# Interface edits in a minibinder against an Agromyces PKD domain-containing protein

The starting design was a 78-residue minibinder that sat against its target, a PKD domain-containing protein from Agromyces, using one strand and one helix. All structures and binding effects described here were predicted by computation, and none was measured.

Target sequence, possibly a single domain of the protein: MTLRDIASFRPAIPADVMEPDGWAVVGLPANFVSGATAQTLAGSLLGRPAEVRFTPVGYAWASSDGGSVASGSPGATWAQLGAREFSATDTSLVFDERGTFQVQPTVTFTAEYRFNGSVWRTIDGTLDVPAPVRSVLVGEFDTVLVAGDCNERPTGPGC

Starting design: REILLIVNFSADGQRISLKIYDDGSITVFLDGKKWVPKDDVSPQVFEMAYRLAKLEAKENNVALAFSDEDGEVYLEAR

This is the structural model for those sequences.
Amino acid sequence: MTLRDIASFRPAIPADVMEPDGWAVVGLPANFVSGATAQTLAGSLLGRPAEVRFTPVGYAWASSDGGSVASGSPGATWAQLGAREFSATDTSLVFDERGTFQVQPTVTFTAEYRFNGSVWRTIDGTLDVPAPVRSVLVGEFDTVLVAGDCNERPTGPGC
Amino acid sequence: REILLIVNFSADGQRISLKIYDDGSITVFLDGKKWVPKDDVSPQVFEMAYRLAKLEAKENNVALAFSDEDGEVYLEAR
């Protein structure tokens, strides 16, 4: 049994959770979290009723600006990680310039099959499945802390 | 009142500036002009700027006053 034999079976992948949702700041991490799960699909293999079980084992995000990240973990939100907002994660991306970019998530699955509820048998290789593309609006951010004039604060902002 | 912190954010062809004062009030500028509620503003760009302003105020120990909704420039962010 090969991956070609199961080509008619397609796991469903929901849209990612992204933080911030749909936007990013130049030079700061944006966090991506996959919603992919293990799935069992029923169908026909070699003319027989069969089940195929897909298990996620890898996660990748590729941006139209050329950036990418890959992980063995689906990621987690900053809150779930106990991290500050805009922290780097195993599934985060950093954008270098303003613009609107498309981020293509891809989940890598292993597959198993069985006939008539028998034992699961491994299919050699992996299957890469795209998740919904996300459009990301990237902006630039800066701040000025105003602490008084230069006579009062010679080392203050703008001095 | 005096300005403590200015937050600037540029995205999607717009520049939003939030001036945060020592009483916790905020004034909002869109493309260099003081914003008024009927101005056409990108809700996403405003939300991005406002969320960054809250983070920067916390990092600099500046308290924000939500009474801005009643007495100052009020934005409906969505």

The binder's first strand paired with a target strand, with backbone hydrogen bonds running from Leu4, Ile6, Asn8 and Ser10 to target Val146, Val144, Asp142 and Glu140, respectively. Its first helix covered a hydrophobic surface made of target Trp23, Val25, Phe86, Leu137 and Phe141, while Arg51 and Glu59 formed salt bridges with target Glu85 and Arg84.

Each variant was made from, and compared with, the best design up to that point, called the parent sequence. Residues belong to the binder unless marked as the target's.

1. Ser10Glu changed a first-strand serine that lay against target Arg98 and bonded through its backbone to target Glu140. The edit was predicted to be harmless but no help, and was not kept. Glutamate preserved the backbone bond and formed a salt bridge with target Arg98, but also came near the negative charge of target Glu140. Attraction and repulsion may have cancelled.

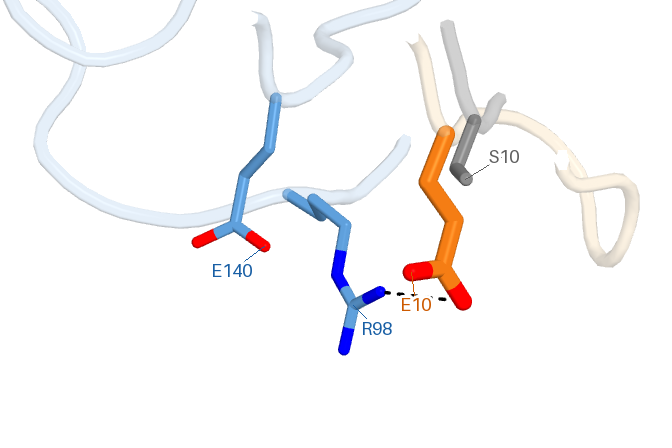
Ser10Glu beside target Arg98 and Glu140, with the old side chain in gray, the new one in orange and target residues in blue. Dashes in these pictures mark polar contacts in a single prediction; the text follows the consensus of the predictions, so the two can differ.

2. Phe9Leu replaced a first-strand ring that rested along target Gly139, Glu140 and Phe141. Predicted affinity was higher, and this variant became the parent sequence. Leucine touched only target Gly139, so extra contact did not explain the gain. A smaller hydrophobic side chain may have fitted more easily beside the paired strands.

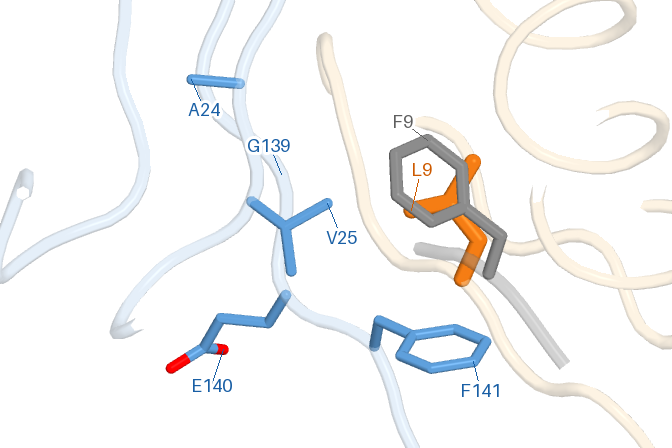
Phe9Leu with target Ala24, Val25, Gly139, Glu140 and Phe141.

3. Asp12Glu lengthened an acidic loop residue that touched target Leu137, just beyond the first strand. The edit was computed to be unfavorable and was dropped. Glutamate still met target Leu137, but Ser10 lost contact with target Arg98. With the charge unchanged, the extra length may have disturbed this end of the strand.

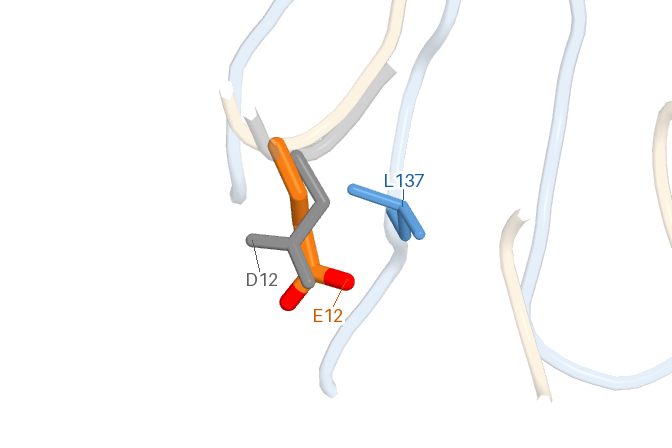
Asp12Glu next to target Leu137.

4. Leu5Glu put an acid in place of the first-strand leucine that lay against target Leu145. This variant was expected to be a far weaker binder and was discarded. It could not be placed reliably on the target, so its contacts were unknown. The likely problem was the cost of burying a charge against a hydrophobic side chain.

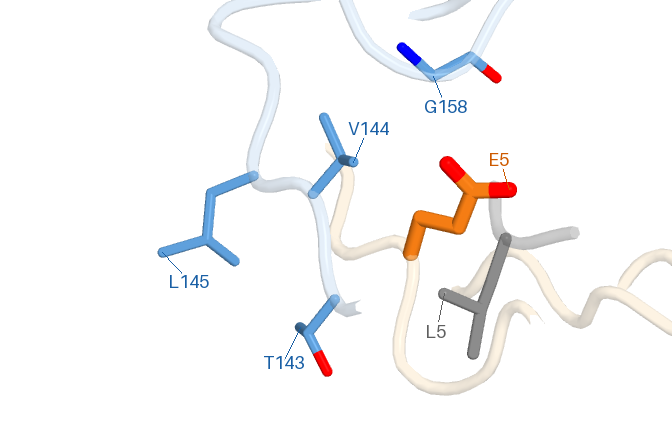
Leu5Glu with target Thr143, Val144, Leu145 and Gly158.

5. Val7His/Leu52Tyr changed a strand valine that touched target Phe141 and a helix leucine nestled among target Trp23, Val25, Phe86 and Phe141. Predicted affinity was much lower, and the parent sequence stood. No dependable bound arrangement emerged. Both replacements were larger and more polar and may have crowded the hydrophobic patch, although their separate effects were unknown.

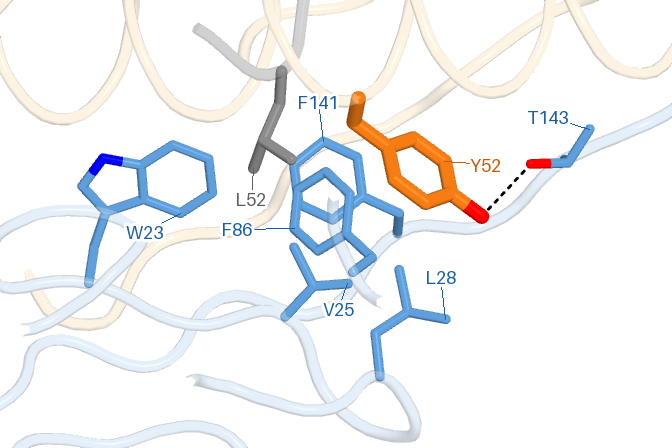
Leu52Tyr among target Trp23, Val25, Phe86 and Phe141.

6. Leu5Met/Val7Thr altered two residues on the same face of the first strand, which touched target Leu145 and Phe141, respectively. The pair was predicted to be harmful and was not retained. Both new side chains kept those partners and also reached target Thr143. Leu9 gained target Phe141, while Asn8 fitted less closely against target Asp142. Methionine's flexibility or threonine's polarity could have outweighed the added contact.

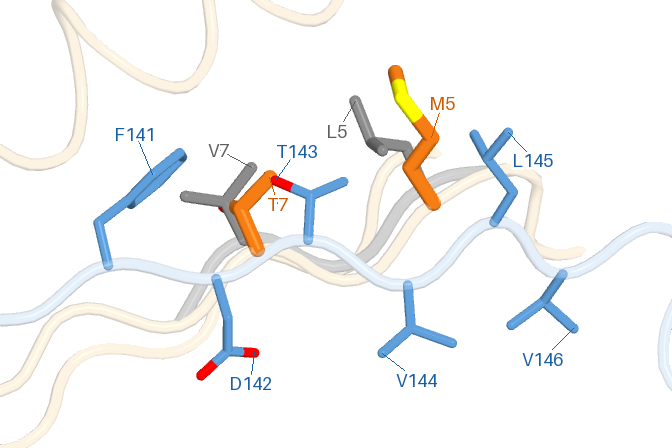
Leu5Met/Val7Thr along the target strand from Phe141 to Val146.

7. Gln44Ala trimmed a helix residue that hydrogen-bonded to the backbone of target Gly22 and leaned on target Leu137. Predicted affinity was about the same, and glutamine stayed. Alanine only grazed target Leu137. Elsewhere, Leu9, Glu47 and Met48 gained contacts while Val7, Asn8 and Leu52 lost some. The glutamine's hydrogen bond apparently mattered little, or these shifts made up for it.

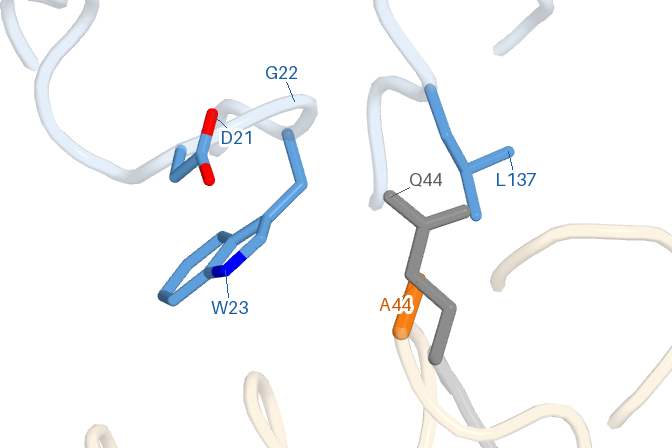
Gln44Ala near target Asp21, Gly22, Trp23 and Leu137.

8. Asn60Tyr/Ala63Pro changed a helix asparagine that just brushed target Leu145 and a loop alanine with no lasting target contact. The combination was computed to be favorable, and both edits entered the parent sequence. Tyr60 and Val62 now lay against target Pro157, Glu2 formed a salt bridge with target Arg153, and Glu56 hydrogen-bonded to target Thr143. Pro63 found no stable partner on the target. Aromatic rings often sit well on proline, and Pro63 may have stiffened its loop, but neither edit was tested alone.

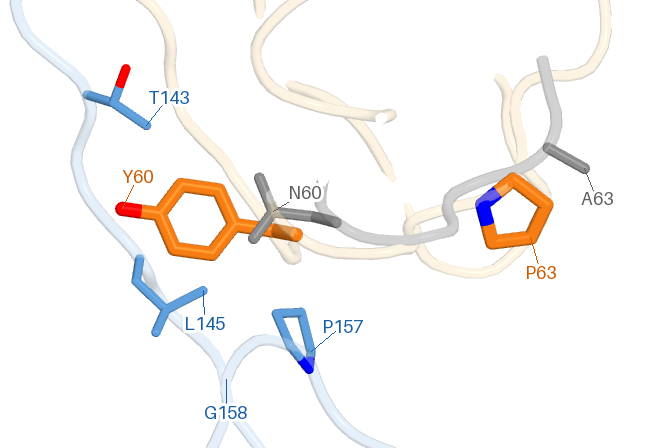
Asn60Tyr/Ala63Pro with target Thr143, Leu145, Pro157 and Gly158.

9. Asn8Val replaced a strand asparagine that nestled against target Asp142 and hydrogen-bonded to it beyond the backbone pairing. The variant was expected to be a weaker binder and was set aside. Only the backbone bond survived, and Arg15 lost its salt bridge to the same aspartate. Valine generally suits strands, but this acidic site seemed to need a polar partner.

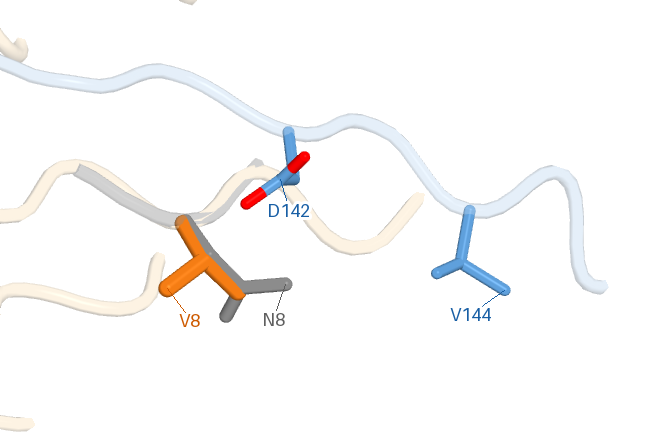
Asn8Val opposite target Asp142 and Val144.

10. Gln44Tyr placed a ring at the helix position where glutamine met target Gly22 and Leu137. The edit was computed to be neutral, leaving the parent sequence unchanged. Tyrosine touched target Gly22, Trp23 and Leu137 without the old hydrogen bond, and Glu47 gained contact and a hydrogen bond with target Trp23. Together with the alanine result, this suggested a tolerant position.

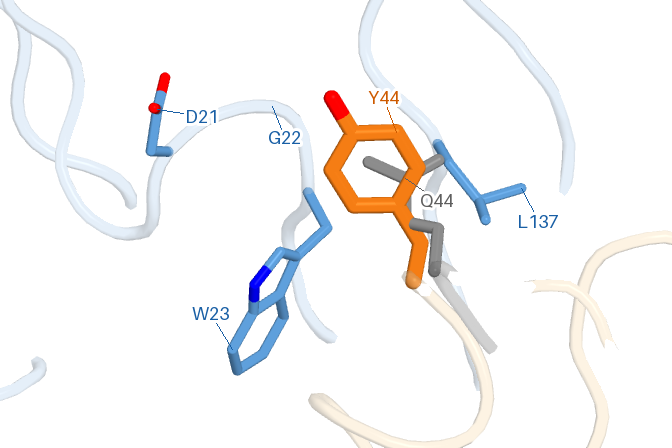
Gln44Tyr near target Asp21, Gly22, Trp23 and Leu137.

11. Met48Val shortened a helix side chain that spanned target Trp23 and Leu137. Predicted affinity was lower, so methionine remained. Valine reached only target Trp23. Val7, Leu9 and Ala11 picked up contacts, but Asn8 and Arg15 lost interactions with target Asp142, as did Ser10 with target Arg98. A short, beta-branched residue probably could not bridge the surface as methionine had.

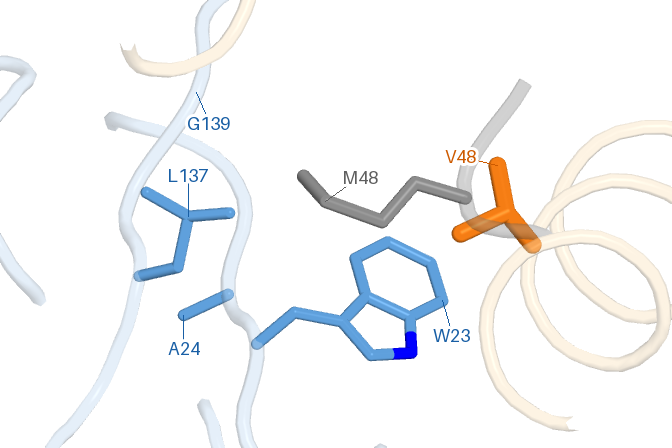
Met48Val with target Trp23, Ala24, Leu137 and Gly139.

12. Glu2Gly/Ala11Asn removed the loop glutamate paired with target Arg153 and enlarged a strand alanine that lightly touched target Gly139. Together the edits were predicted to be very harmful, and neither was kept. Gly2 lacked the salt bridge and only skimmed target Asp149, while Asn11 met target Leu137. Leu4, Asn8 and Ser10 all lost contacts. The missing charge, a looser terminus or crowding at position 11 could each have unsettled the strand.

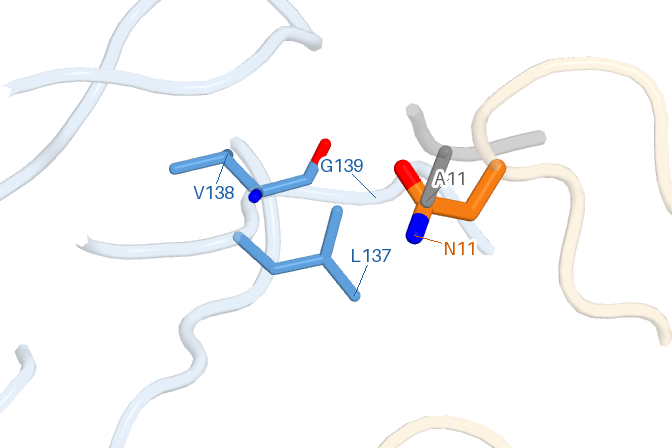
Ala11Asn beside target Leu137, Val138 and Gly139.

13. Met48Ile exchanged the helix methionine lying across target Trp23 and Leu137 for a residue of similar size. This was computed to be strongly unfavorable and was rejected. Like valine, isoleucine kept only target Trp23. Farther away, Glu2 parted from target Arg153 and Val62 from target Pro157. Branching near the backbone again seemed a poor fit, though the local contacts did not explain why isoleucine fared worse than valine.

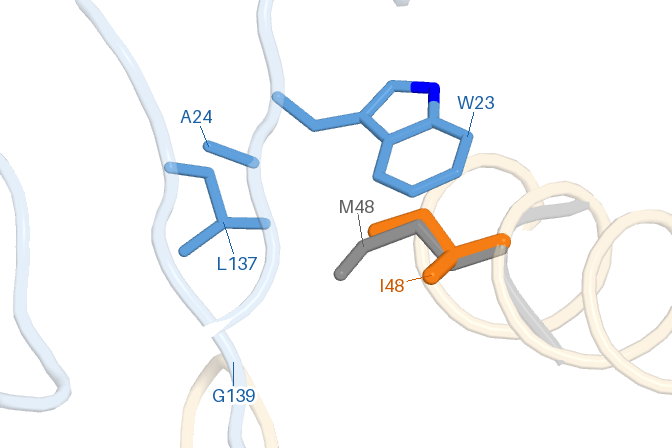
Met48Ile with target Trp23, Ala24, Leu137 and Gly139.

14. Leu4Phe enlarged a strand residue that touched target Pro157 and shared a backbone bond with target Val146. A weaker binder was expected, and leucine was retained. Phenylalanine kept both interactions, reached target Leu145 and added a backbone bond to target Ala147, but Glu56 lost its hydrogen bond to target Thr143. Making room for the ring may have displaced the helix.

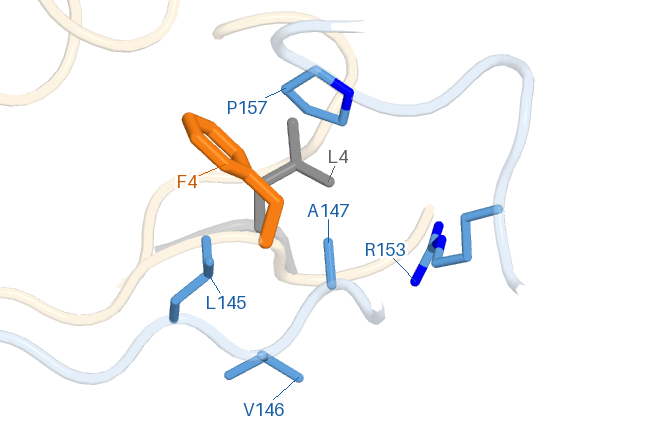
Leu4Phe among target Leu145, Val146, Ala147, Arg153 and Pro157.

15. Leu9Ala/Tyr60Arg replaced the strand leucine on target Gly139 and the helix tyrosine on target Pro157. Predicted affinity was lower, and the parent sequence was unchanged. Ala9 made only glancing contact with target Glu140 and Phe141, and Arg60 lay against target Leu145 instead of the proline. Glu2, Leu4 and Ser10 lost interactions, while Ala11, Glu47 and Met48 gained some. Reduced hydrophobic contact at either edited site was a plausible cause.

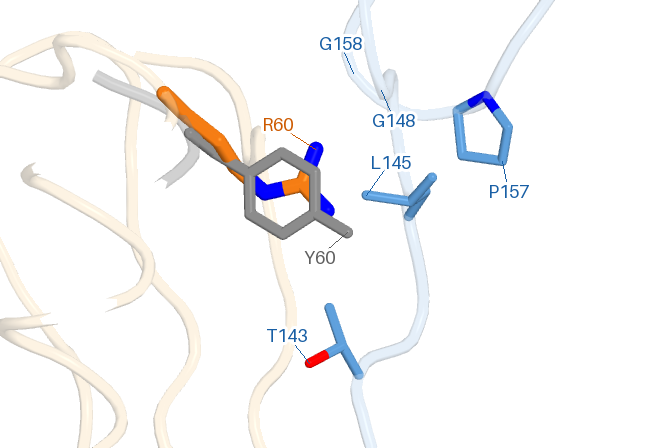
Tyr60Arg with target Thr143, Leu145, Pro157 and Gly158.

16. Leu52Val shortened the helix leucine, which in this parent sequence touched target Val25 and Phe141. The edit was predicted to be helpful and was carried forward. Valine kept only target Phe141, but Glu47 now reached target Trp23 and Met48 reached target Gly139. Less bulk may have let the helix settle closer, a reading consistent with the large predicted loss for the earlier pair containing Tyr52.

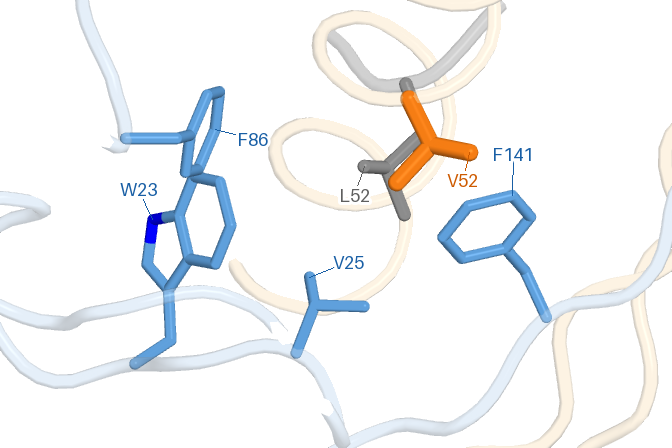
Leu52Val among target Trp23, Val25, Phe86 and Phe141.

17. Glu56Leu replaced a helix glutamate that rested on target Phe141 and hydrogen-bonded to target Thr143. The change was computed to be unfavorable and was not adopted. Leucine touched both residues, and Met48 gained target Val25, but the hydrogen bond was gone. Nonpolar contact apparently did not make up for leaving the threonine hydroxyl without that partner.

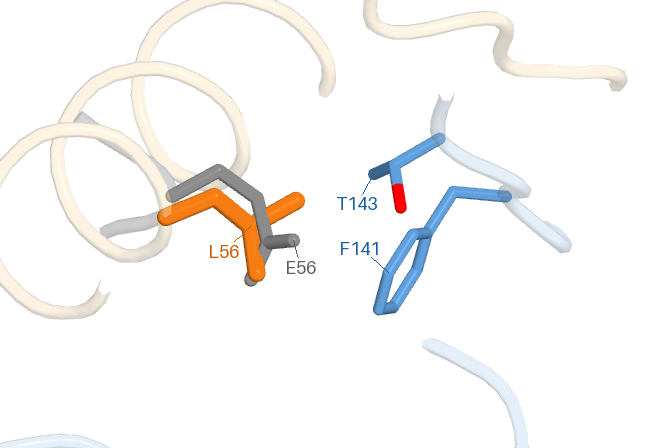
Glu56Leu facing target Phe141 and Thr143.

18. Ile6Val/Ala11Gly shrank two strand residues: Ile6 had touched target Val146 and paired with the backbone of target Val144, while Ala11 had grazed target Gly139. The variant was expected to be a weaker binder and was dropped. Val6 kept the backbone bond but no longer reached target Val146, and Gly11 stayed in faint contact. Among other shifts, Leu9 moved from target Gly139 to Phe141, and Tyr60 lost a backbone bond with target Gly158. Either lost hydrophobic contact or glycine's flexibility could have been responsible.

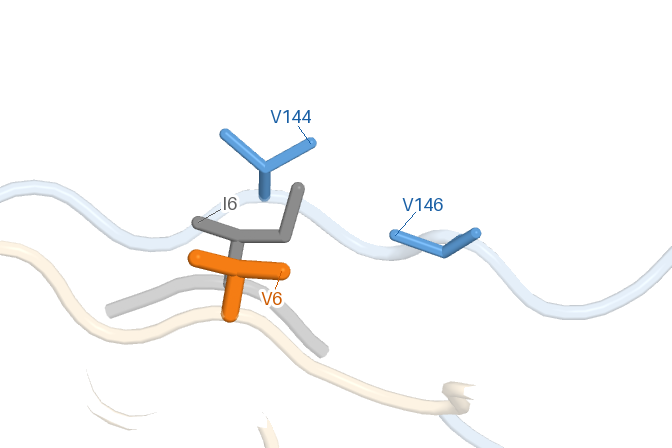
Ile6Val opposite target Val144 and Val146.

19. Leu5Phe introduced a ring at the strand position that met target Leu145. It was predicted to be harmful, and leucine stayed. Phenylalanine touched both target Thr143 and Leu145, but Asn8 and Leu9 lost close contact with target Asp142 and Gly139, and the Tyr60 bond to target Gly158 disappeared. As in the variant containing Met5, a longer reach here may have come at the expense of fit along the strand.

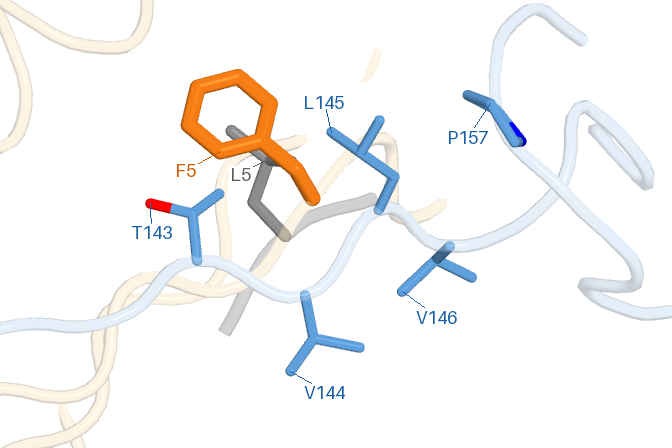
Leu5Phe with target Thr143, Val144, Leu145, Val146 and Pro157.

The best design overall was variant 16, which carried Phe9Leu/Leu52Val/Asn60Tyr/Ala63Pro. Its predicted affinity was much higher than that of the starting design, and its interface was modelled with confidence.

Final design: REILLIVNLSADGQRISLKIYDDGSITVFLDGKKWVPKDDVSPQVFEMAYRVAKLEAKEYNVPLAFSDEDGEVYLEAR

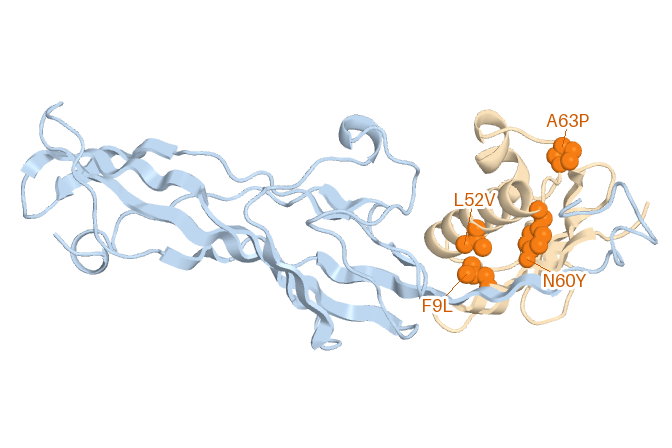
The whole final complex, with the target in pale blue, the binder in pale orange and side chains that differ from the start as orange spheres.

For this target, the predictions favored a binder strand paired along target Glu140 to Val146 and carrying medium-sized aliphatic side chains: leucine at positions 4, 5 and 9 and, on the evidence of a paired edit, isoleucine at 6. Phenylalanine fared worse than leucine at 4, 5 and 9 despite touching more of the target. On the helix, the favored arrangement was a long, flexible Met48 across target Trp23 and Leu137 and a compact Val52 on target Phe141. Tyr60 against target Pro157 was favored in combination with Pro63.

The predictions also favored polar partners for polar target residues, with Asn8 facing target Asp142 and Glu56 facing target Thr143. The Glu2 salt bridge to target Arg153 may have contributed as well, while positions 10 and 44 tolerated the replacements tried. The changes to avoid most were an acid at position 5, beta branching at 48 (especially isoleucine), and the pairs Val7His/Leu52Tyr and Glu2Gly/Ala11Asn.